# A nanobody against the toxin RelE

The target was the addiction module toxin RelE from Verrucomicrobiota.

Target sequence: MRLTPAPDRHNLCRVRVIKEKFLREAAPAKSKAGKWLLTWIAVVKNADWRSIRDVRATYPSADPVKVASGRMVTIFNVCGNDFRLITAIHYDKQRLYTLRFMTHADYSKNDWKKEL

Starting nanobody, numbered sequentially rather than by an antibody scheme: QVKLEESGGGSVQTGGSLRLTCAASGRISSLNIMGWFRQAPGKEREFVSGIFILSGMTGYADSVKGRFTISRDNAKNTVDLQMNSLKPEDTAIYYCAAERPSLEPPSEDEFDYWGQGTQVTVSS

The predicted pose of the binder on its target:
């Protein structure tokens, strides 16, 4: 096992954002939504989230939702009410996957729940 | 399974334009992200542009910002890359790629689907 330079025990428990490099590259840095997403990535990487309560300590509006598969996803509000970021957080593995990034209008149709 | 097929490649002079199209065999609204990558001879494959299908949010590599525009057409199940002000360094094979939303993806580091590529050649 190899530790990164100058870590403390918090780095060993931090959430890993899967495909982070691509997510950063696809985020439009000059747009409000892109800036939000880049900041969000930084926050998540430094987090030790073990439950939705930990998530809500940072993002009070985060919403845990059960989808058609029976699995739980966590929804983040992006730029207030403009967009929703749908994620899967595996708390036991400290891994986060981004599943969908959609407008509020598409989110409200609830079609995305049937696909997950 | 989603099949991706690129078209629109070809040869053009410096300063010219080309439009690449990626056609998907299924509905692109079922995908999370679609994007374009390119690979020049002797170089590693690099990201060019991407789009979050349901929001329309787009991103670009620094080397193409202001010159390339990605767009989607849900009705045609296509994603296009409009490439303007082309330079010799844009010469590469361009690949379309797509990612499905998945709670347990088979790969943590790669897109799920890839096209076969289309050659773009920019001459001086």
């Amino acid at each position: 096992m190899r530790l990164t330079p100058a870590p403390d025990r918090h780095n060993l428990c931090r959430v890993r954002v899967i495909k982070e490099k691509f997510l950063r590259e696809a985020a439009p840095a000059k747009s409000k939504a892109g800036k939000w997403l880049l900041t969000w990535i930084a926050v998540v990487k430094n987090a030790d989230w073990r439950s939705i309560r930990d998530v809500r300590a940072t993002y009070p509006s985060a919403d845990p939702v059960k989808v058609a598969s029976g699995r739980m996803v966590t929804i983040f509000n992006v730029c207030g009410n403009d967009f929703r970021l749908i994620t899967a957080i595996h708390y036991d593995k400290q891994r986060l996957y981004t599943l969908r990034f959609m407008t509020h209008a598409d989110y409200s149709k609830n079609d995305w729940k049937k696909e997950l | 399974q989603v099949k991706l097929e690129e078209s629109g490649g070809g040869s053009v002079q410096t300063g010219g334009s080309l439009r690449l199209t990626c056609a998907a065999s299924g509905r692109i609204s079922s995908l999370n992200i679609m994007g374009w990558f390119r690979q020049a001879p002797g170089k590693e494959r690099e990201f060019v542009s991407g789009i979050f299908i349901l929001s329309g949010m787009t991103g670009y590599a620094d080397s193409v910002k202001g010159r390339f525009t990605i767009s989607r057409d849900n009705a045609k199940n296509t994603v296009d890359l409009q490439m303007n002000s082309l330079k010799p360094e844009d010469t590469a094979i361009y690949y379309c790629a797509a990612e499905r939303p998945s709670l347990e993806p088979p790969s943590e580091d790669e897109f799920d689907y890839w096209g076969q590529g289309t050659q773009v050649t920019v001459s001086s």

All structures and binding effects described here came from computation, and none was measured.

## CDR2 and the surface around RelE Phe101

The first design, Thr58Val + Ser107Thr, was predicted to be neutral. Nanobody residue 58 only grazed RelE Ala26, Ala27 and Pro28, whether it was threonine or valine. In CDR3, Ser107 had no steady partner, and its replacement just reached RelE Lys19. The starting nanobody remained the parent sequence, the best so far, on which each new design was built and against which it was judged.

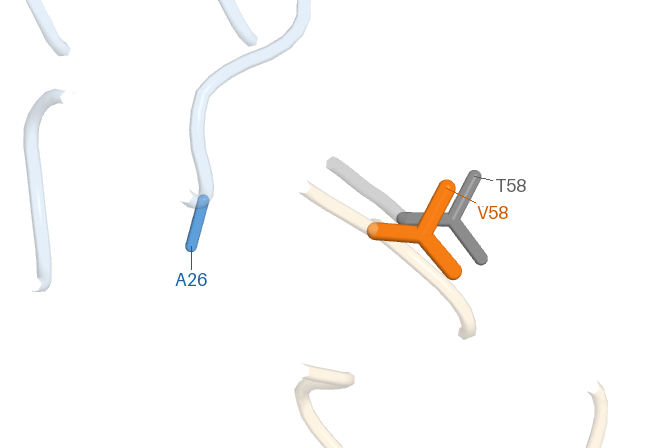
Thr58Val beside RelE Ala26, with the old side chain in gray, the new one in orange and the target in blue. In every panel, a dashed line is a polar contact in that particular model; the text goes by what most predictions agree on, which may be fewer bonds.

Ser55Ala + Thr58Met was predicted to bind better and became the parent sequence. Ala55 kept the serine's backbone hydrogen bond with RelE Phe101 and still lay against RelE Phe83 and Phe101, though no longer Met102. Met58 stayed peripheral. Elsewhere, nanobody Phe52 gained RelE Leu37 as a partner, while Pro101 lost RelE Leu116. A methyl group may suit two aromatic neighbors better than a hydroxyl does, but neither change was tested alone.

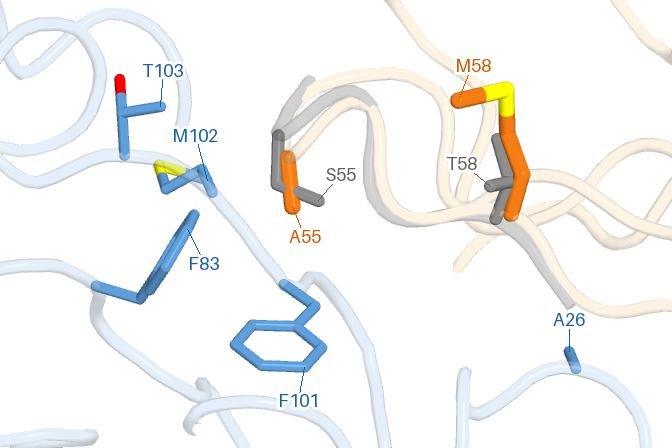
Ser55Ala + Thr58Met with RelE Ala26, Phe83, Phe101 and Met102.

Phe52Val was predicted to be strongly deleterious. The phenylalanine had occupied a hydrophobic patch formed by RelE Leu23, Ala26, Leu37 and Phe101, and with valine the nanobody could not be placed reliably on the target. Valine is also nonpolar, but was probably too short to span this patch.

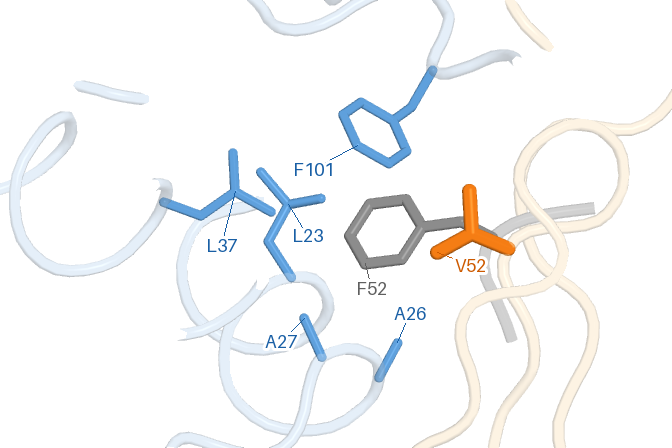
Phe52Val among RelE Leu23, Ala26, Leu37 and Phe101.

## CDR3 near RelE Leu99 and Arg16

With Pro101Ser + Asp109Arg, the nanobody was predicted to bind far worse. In the parent sequence, Pro101 rested on RelE Leu99 and Arg100, and Asp109 formed a salt bridge with RelE Arg16. The new design gave no trustworthy complex. Losing proline may have loosened the loop, and the charge reversal may have repelled the target's arginine, but this design could not separate the two effects.

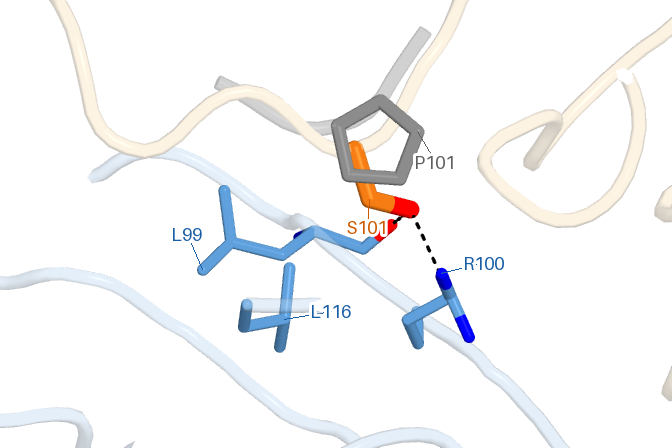
Pro101Ser with RelE Leu99, Arg100 and Leu116.

## CDR2 along the RelE helices and strand

Phe52Arg carried a large predicted penalty. The ring's contacts with RelE Leu23, Ala26, Leu37 and Phe101 again gave way to an uncertain binding mode. Arginine has the length that valine lacks, but its charge is costly to bury. Together, the two replacements suggested a need for both bulk and hydrophobicity.

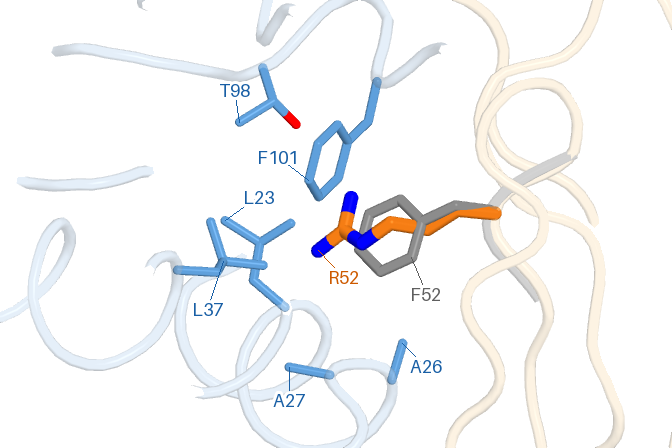
Phe52Arg laid onto the earlier design's pose, with RelE Leu23, Ala26, Leu37 and Phe101.

Leu54Ile was predicted to bind worse. Leucine had touched RelE Met102. Isoleucine kept that contact and added RelE Asp106, while nanobody Pro101 recovered RelE Leu116. These gains did not explain the outcome.

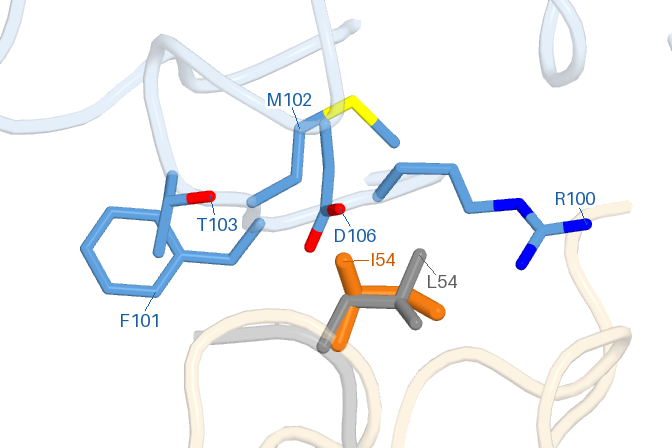
Leu54Ile beside RelE Arg100, Met102 and Asp106.

Leu54Ser was predicted to be beneficial and was carried forward. Serine also met RelE Met102 and Asp106, but added hydrogen bonds to that aspartate and to the backbone of RelE Thr103. Nanobody Asn32 gained contact with RelE Arg100, although Asp109 lost its salt bridge to RelE Arg16. A small side chain plausibly fitted this partly polar site more easily than leucine or isoleucine.

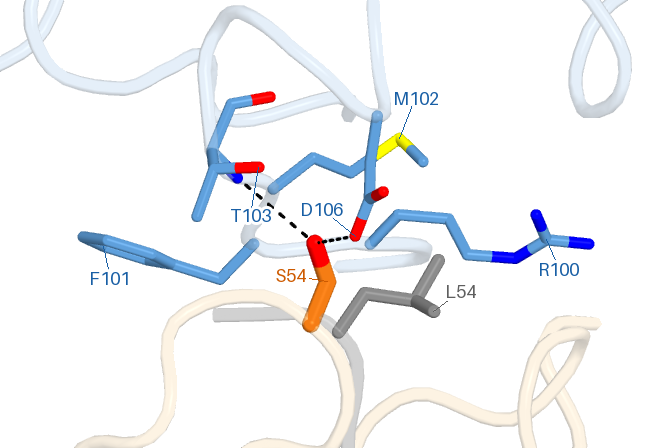
Leu54Ser beside RelE Met102, Thr103 and Asp106.

Gly59Gln was predicted to bind much worse. Glycine had made a backbone-to-backbone hydrogen bond with RelE Ala26. Glutamine lost that bond and leaned on RelE Glu25 and Ala26 instead, while nanobody Ile33 picked up RelE Phe22. Having no side chain probably let glycine bring the two backbones close together.

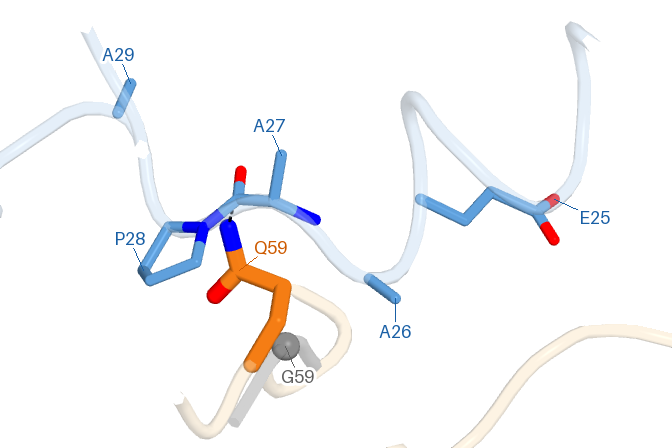
Gly59Gln with RelE Glu25, Ala26, Ala27 and Pro28.

The prediction for Gly59Tyr was also strongly deleterious. The ring contacted RelE Phe22, Glu25 and Ala26, but the backbone hydrogen bond again disappeared. Nanobody Phe37 lost RelE Phe22, and Glu108 lost both its contact with RelE Ile18 and its salt bridge to RelE Arg95. In neither design at position 59 did new side-chain contacts appear to make up for the glycine's close fit.

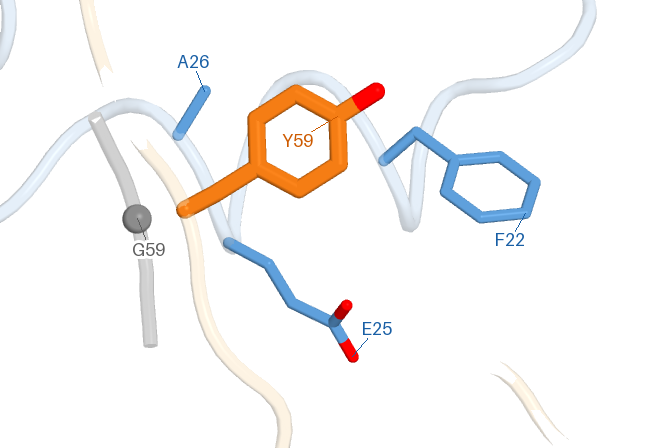
Gly59Tyr with RelE Phe22, Glu25 and Ala26.

## CDR1 against the RelE strand

Asn32Arg was predicted to be highly deleterious. Asparagine had nestled against RelE Leu99 and Arg100 and hydrogen-bonded to the backbone of RelE Phe101. With arginine, no dependable arrangement of the complex emerged. A short amide pairs well with exposed backbone groups, and a long, charged side chain may have had no room there.

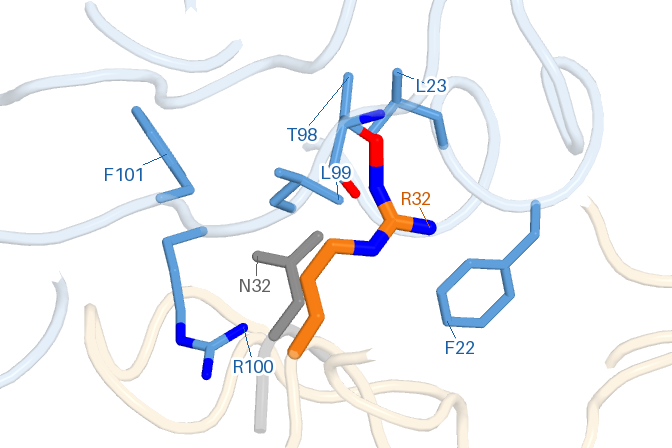
Asn32Arg with RelE Thr98, Leu99, Arg100 and Phe101.

## The acidic residues of CDR3 and nonpolar contacts in the other loops

Met57Phe + Glu104Val was predicted to bind worse. Phe57 retained the methionine's contacts with RelE Pro28, Ala33 and Phe101 and added RelE Phe83. Val104, however, could only brush RelE Arg71, with which glutamate had formed a salt bridge. RelE Phe22 exchanged nanobody Phe37 for Ile33, nanobody Leu103 reached RelE Val73, and Ser30 lost its backbone hydrogen bond to RelE Arg100. The missing charge pair was a plausible cause, although the larger ring could also have contributed.

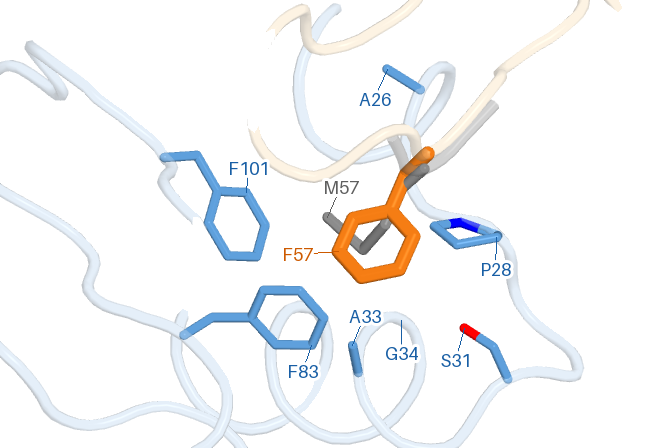
Met57Phe among RelE Pro28, Ala33, Phe83 and Phe101.

On its own, Asp109Arg was predicted to be deleterious. By now the aspartate only skimmed RelE Arg16 and Phe22, and arginine made similarly faint contact with RelE Lys19. The neighboring Glu108 lost its salt bridge to RelE Arg95, and a backbone hydrogen bond to RelE Arg100 shifted from nanobody Ser30 to Ser29. A positive charge probably sat poorly beside this basic part of the target, even without close contact.

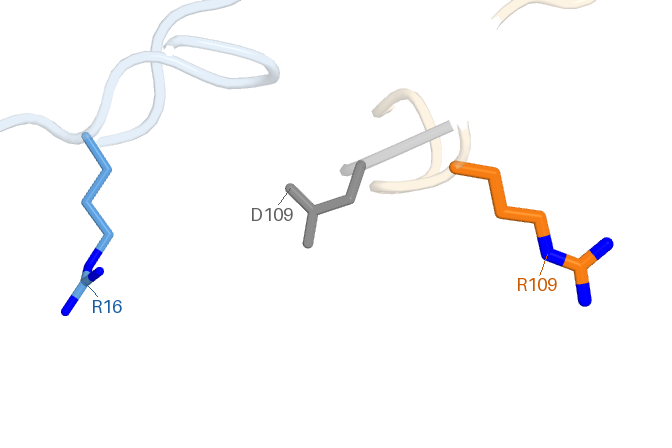
Asp109Arg near RelE Arg16.

Ile33Leu + Asp109Glu was predicted to bind better, and both changes entered the parent sequence. Ile33 had lain at the limit of contact with RelE Leu23 and Ala26, whereas leucine settled against Ala26. Glu109 kept the negative charge and lightly touched RelE Arg16, Lys19 and Phe22. The gain could have come from a better nonpolar fit, from the longer acidic side chain, or from both.

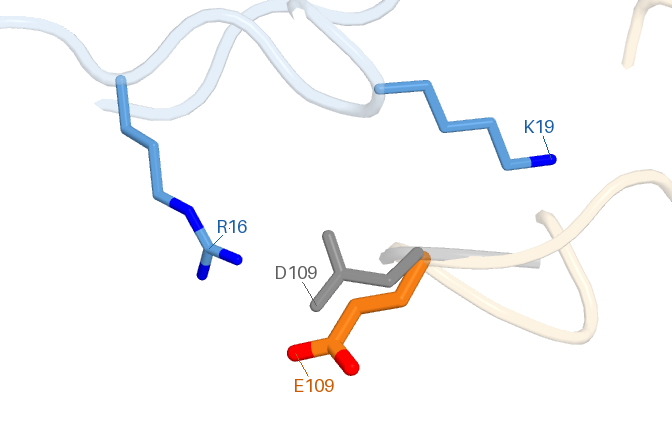
Asp109Glu near RelE Arg16 and Lys19.

## The edges of CDR2 and CDR1

Met58Arg was predicted to be neutral, so methionine stayed. Both residues made only glancing contact with RelE Ala26 and Pro28. Tolerance of such different chemistry suggested a position facing mostly toward solvent.

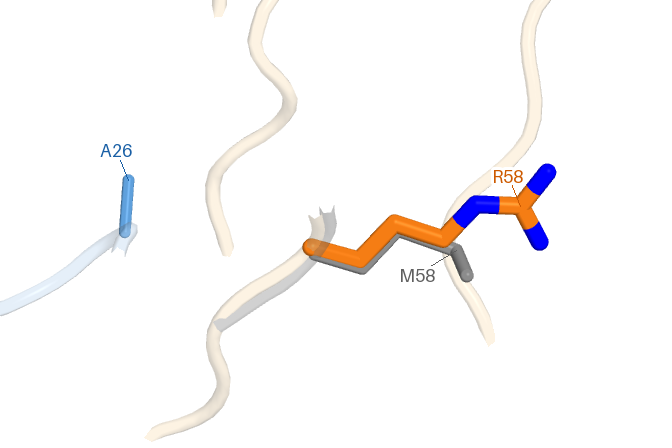
Met58Arg near RelE Ala26.

Ser54Val was predicted to be beneficial and gave the next parent sequence. Valine gave up the serine's hydrogen bonds to RelE Thr103 and Asp106 and sat against RelE Arg100 and Met102. Nanobody Asn32 traded its contacts with RelE Arg100 and Phe101 for hydrogen bonds to the backbone and side chain of RelE Thr98. Also in CDR1, Leu31 gained a backbone hydrogen bond to RelE Arg100, and Arg27 lost a salt bridge to RelE Glu115. Because serine and valine both improved on leucine while isoleucine did not, compactness seemed to matter more here than polarity.

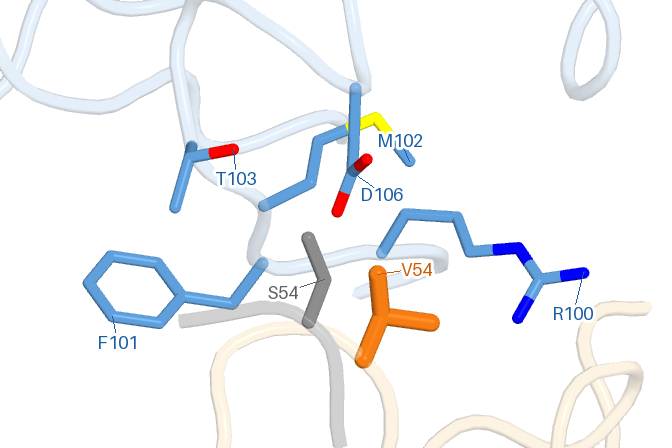
Ser54Val beside RelE Arg100, Met102, Thr103 and Asp106.

Ser30Trp + Val54Asn was predicted to bind worse and was not kept. Trp30 touched and hydrogen-bonded to RelE Glu115, in place of the serine's backbone bond to RelE Arg100. Asn54 kept RelE Met102 and made a backbone hydrogen bond with RelE Thr103, but lost Arg100. Nanobody Leu31 also lost its bond to that arginine, Asn32 returned from RelE Thr98 to Arg100 and Phe101, and Leu33 gained contact with RelE Ala26. Weaker anchoring of CDR1 may have been responsible, but it could not be assigned to either change.

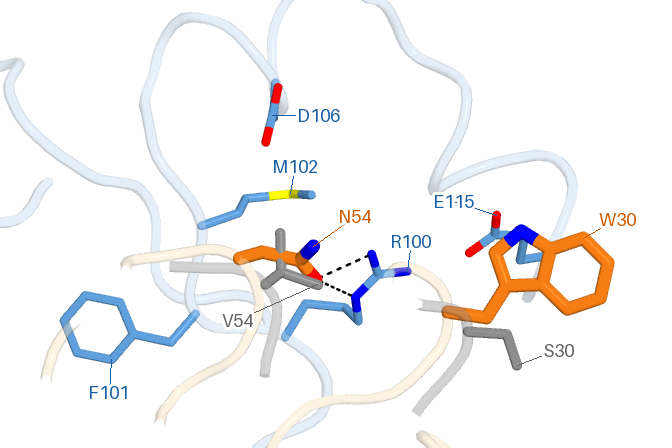
Ser30Trp + Val54Asn with RelE Arg100, Met102 and Glu115.

## The interface as a whole

The best design overall carried Ile33Leu + Leu54Val + Ser55Ala + Thr58Met + Asp109Glu. It was predicted to bind far better than the starting nanobody, and its interface was modelled with confidence.

Final sequence: QVKLEESGGGSVQTGGSLRLTCAASGRISSLNLMGWFRQAPGKEREFVSGIFIVAGMMGYADSVKGRFTISRDNAKNTVDLQMNSLKPEDTAIYYCAAERPSLEPPSEEEFDYWGQGTQVTVSS

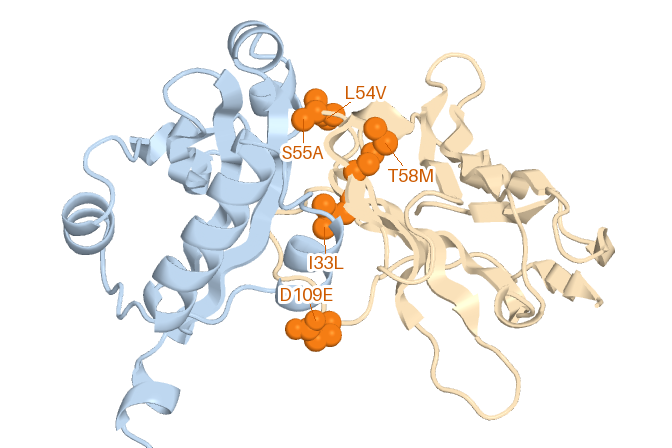
The final complex, with RelE in pale blue, the nanobody in pale orange and the side chains that differ from the start as orange spheres.

The predictions favored a nonpolar center built around a large aromatic residue at nanobody position 52, facing RelE Leu23, Ala26, Leu37 and Phe101. Nanobody Ala55 and Met57 helped cover RelE Phe101, while Leu33, Phe37, Phe47 and Phe111 surrounded RelE Phe22, although those three nanobody phenylalanines were never varied.

Close to the target's backbone, the predictions favored small nanobody residues: glycine at 59, asparagine at 32 and a compact side chain at 54, where valine did best. Basic parts of the target were met by acidic CDR3 residues, with Glu99 paired to RelE Lys19, Glu108 paired to RelE Arg16 and Arg95, and an acid preferred over arginine at 109. Position 58 tolerated varied chemistry.

The changes to avoid, by these predictions, were shrinking or charging nanobody Phe52, putting long side chains at 32 or 59, and reversing the charge at 109. Replacing Ser30, Met57, Pro101 or Glu104 also called for caution, though that evidence came only from paired changes. Extra side-chain contacts were generally a poor trade when they displaced the backbone hydrogen bonds of CDR1 or Gly59.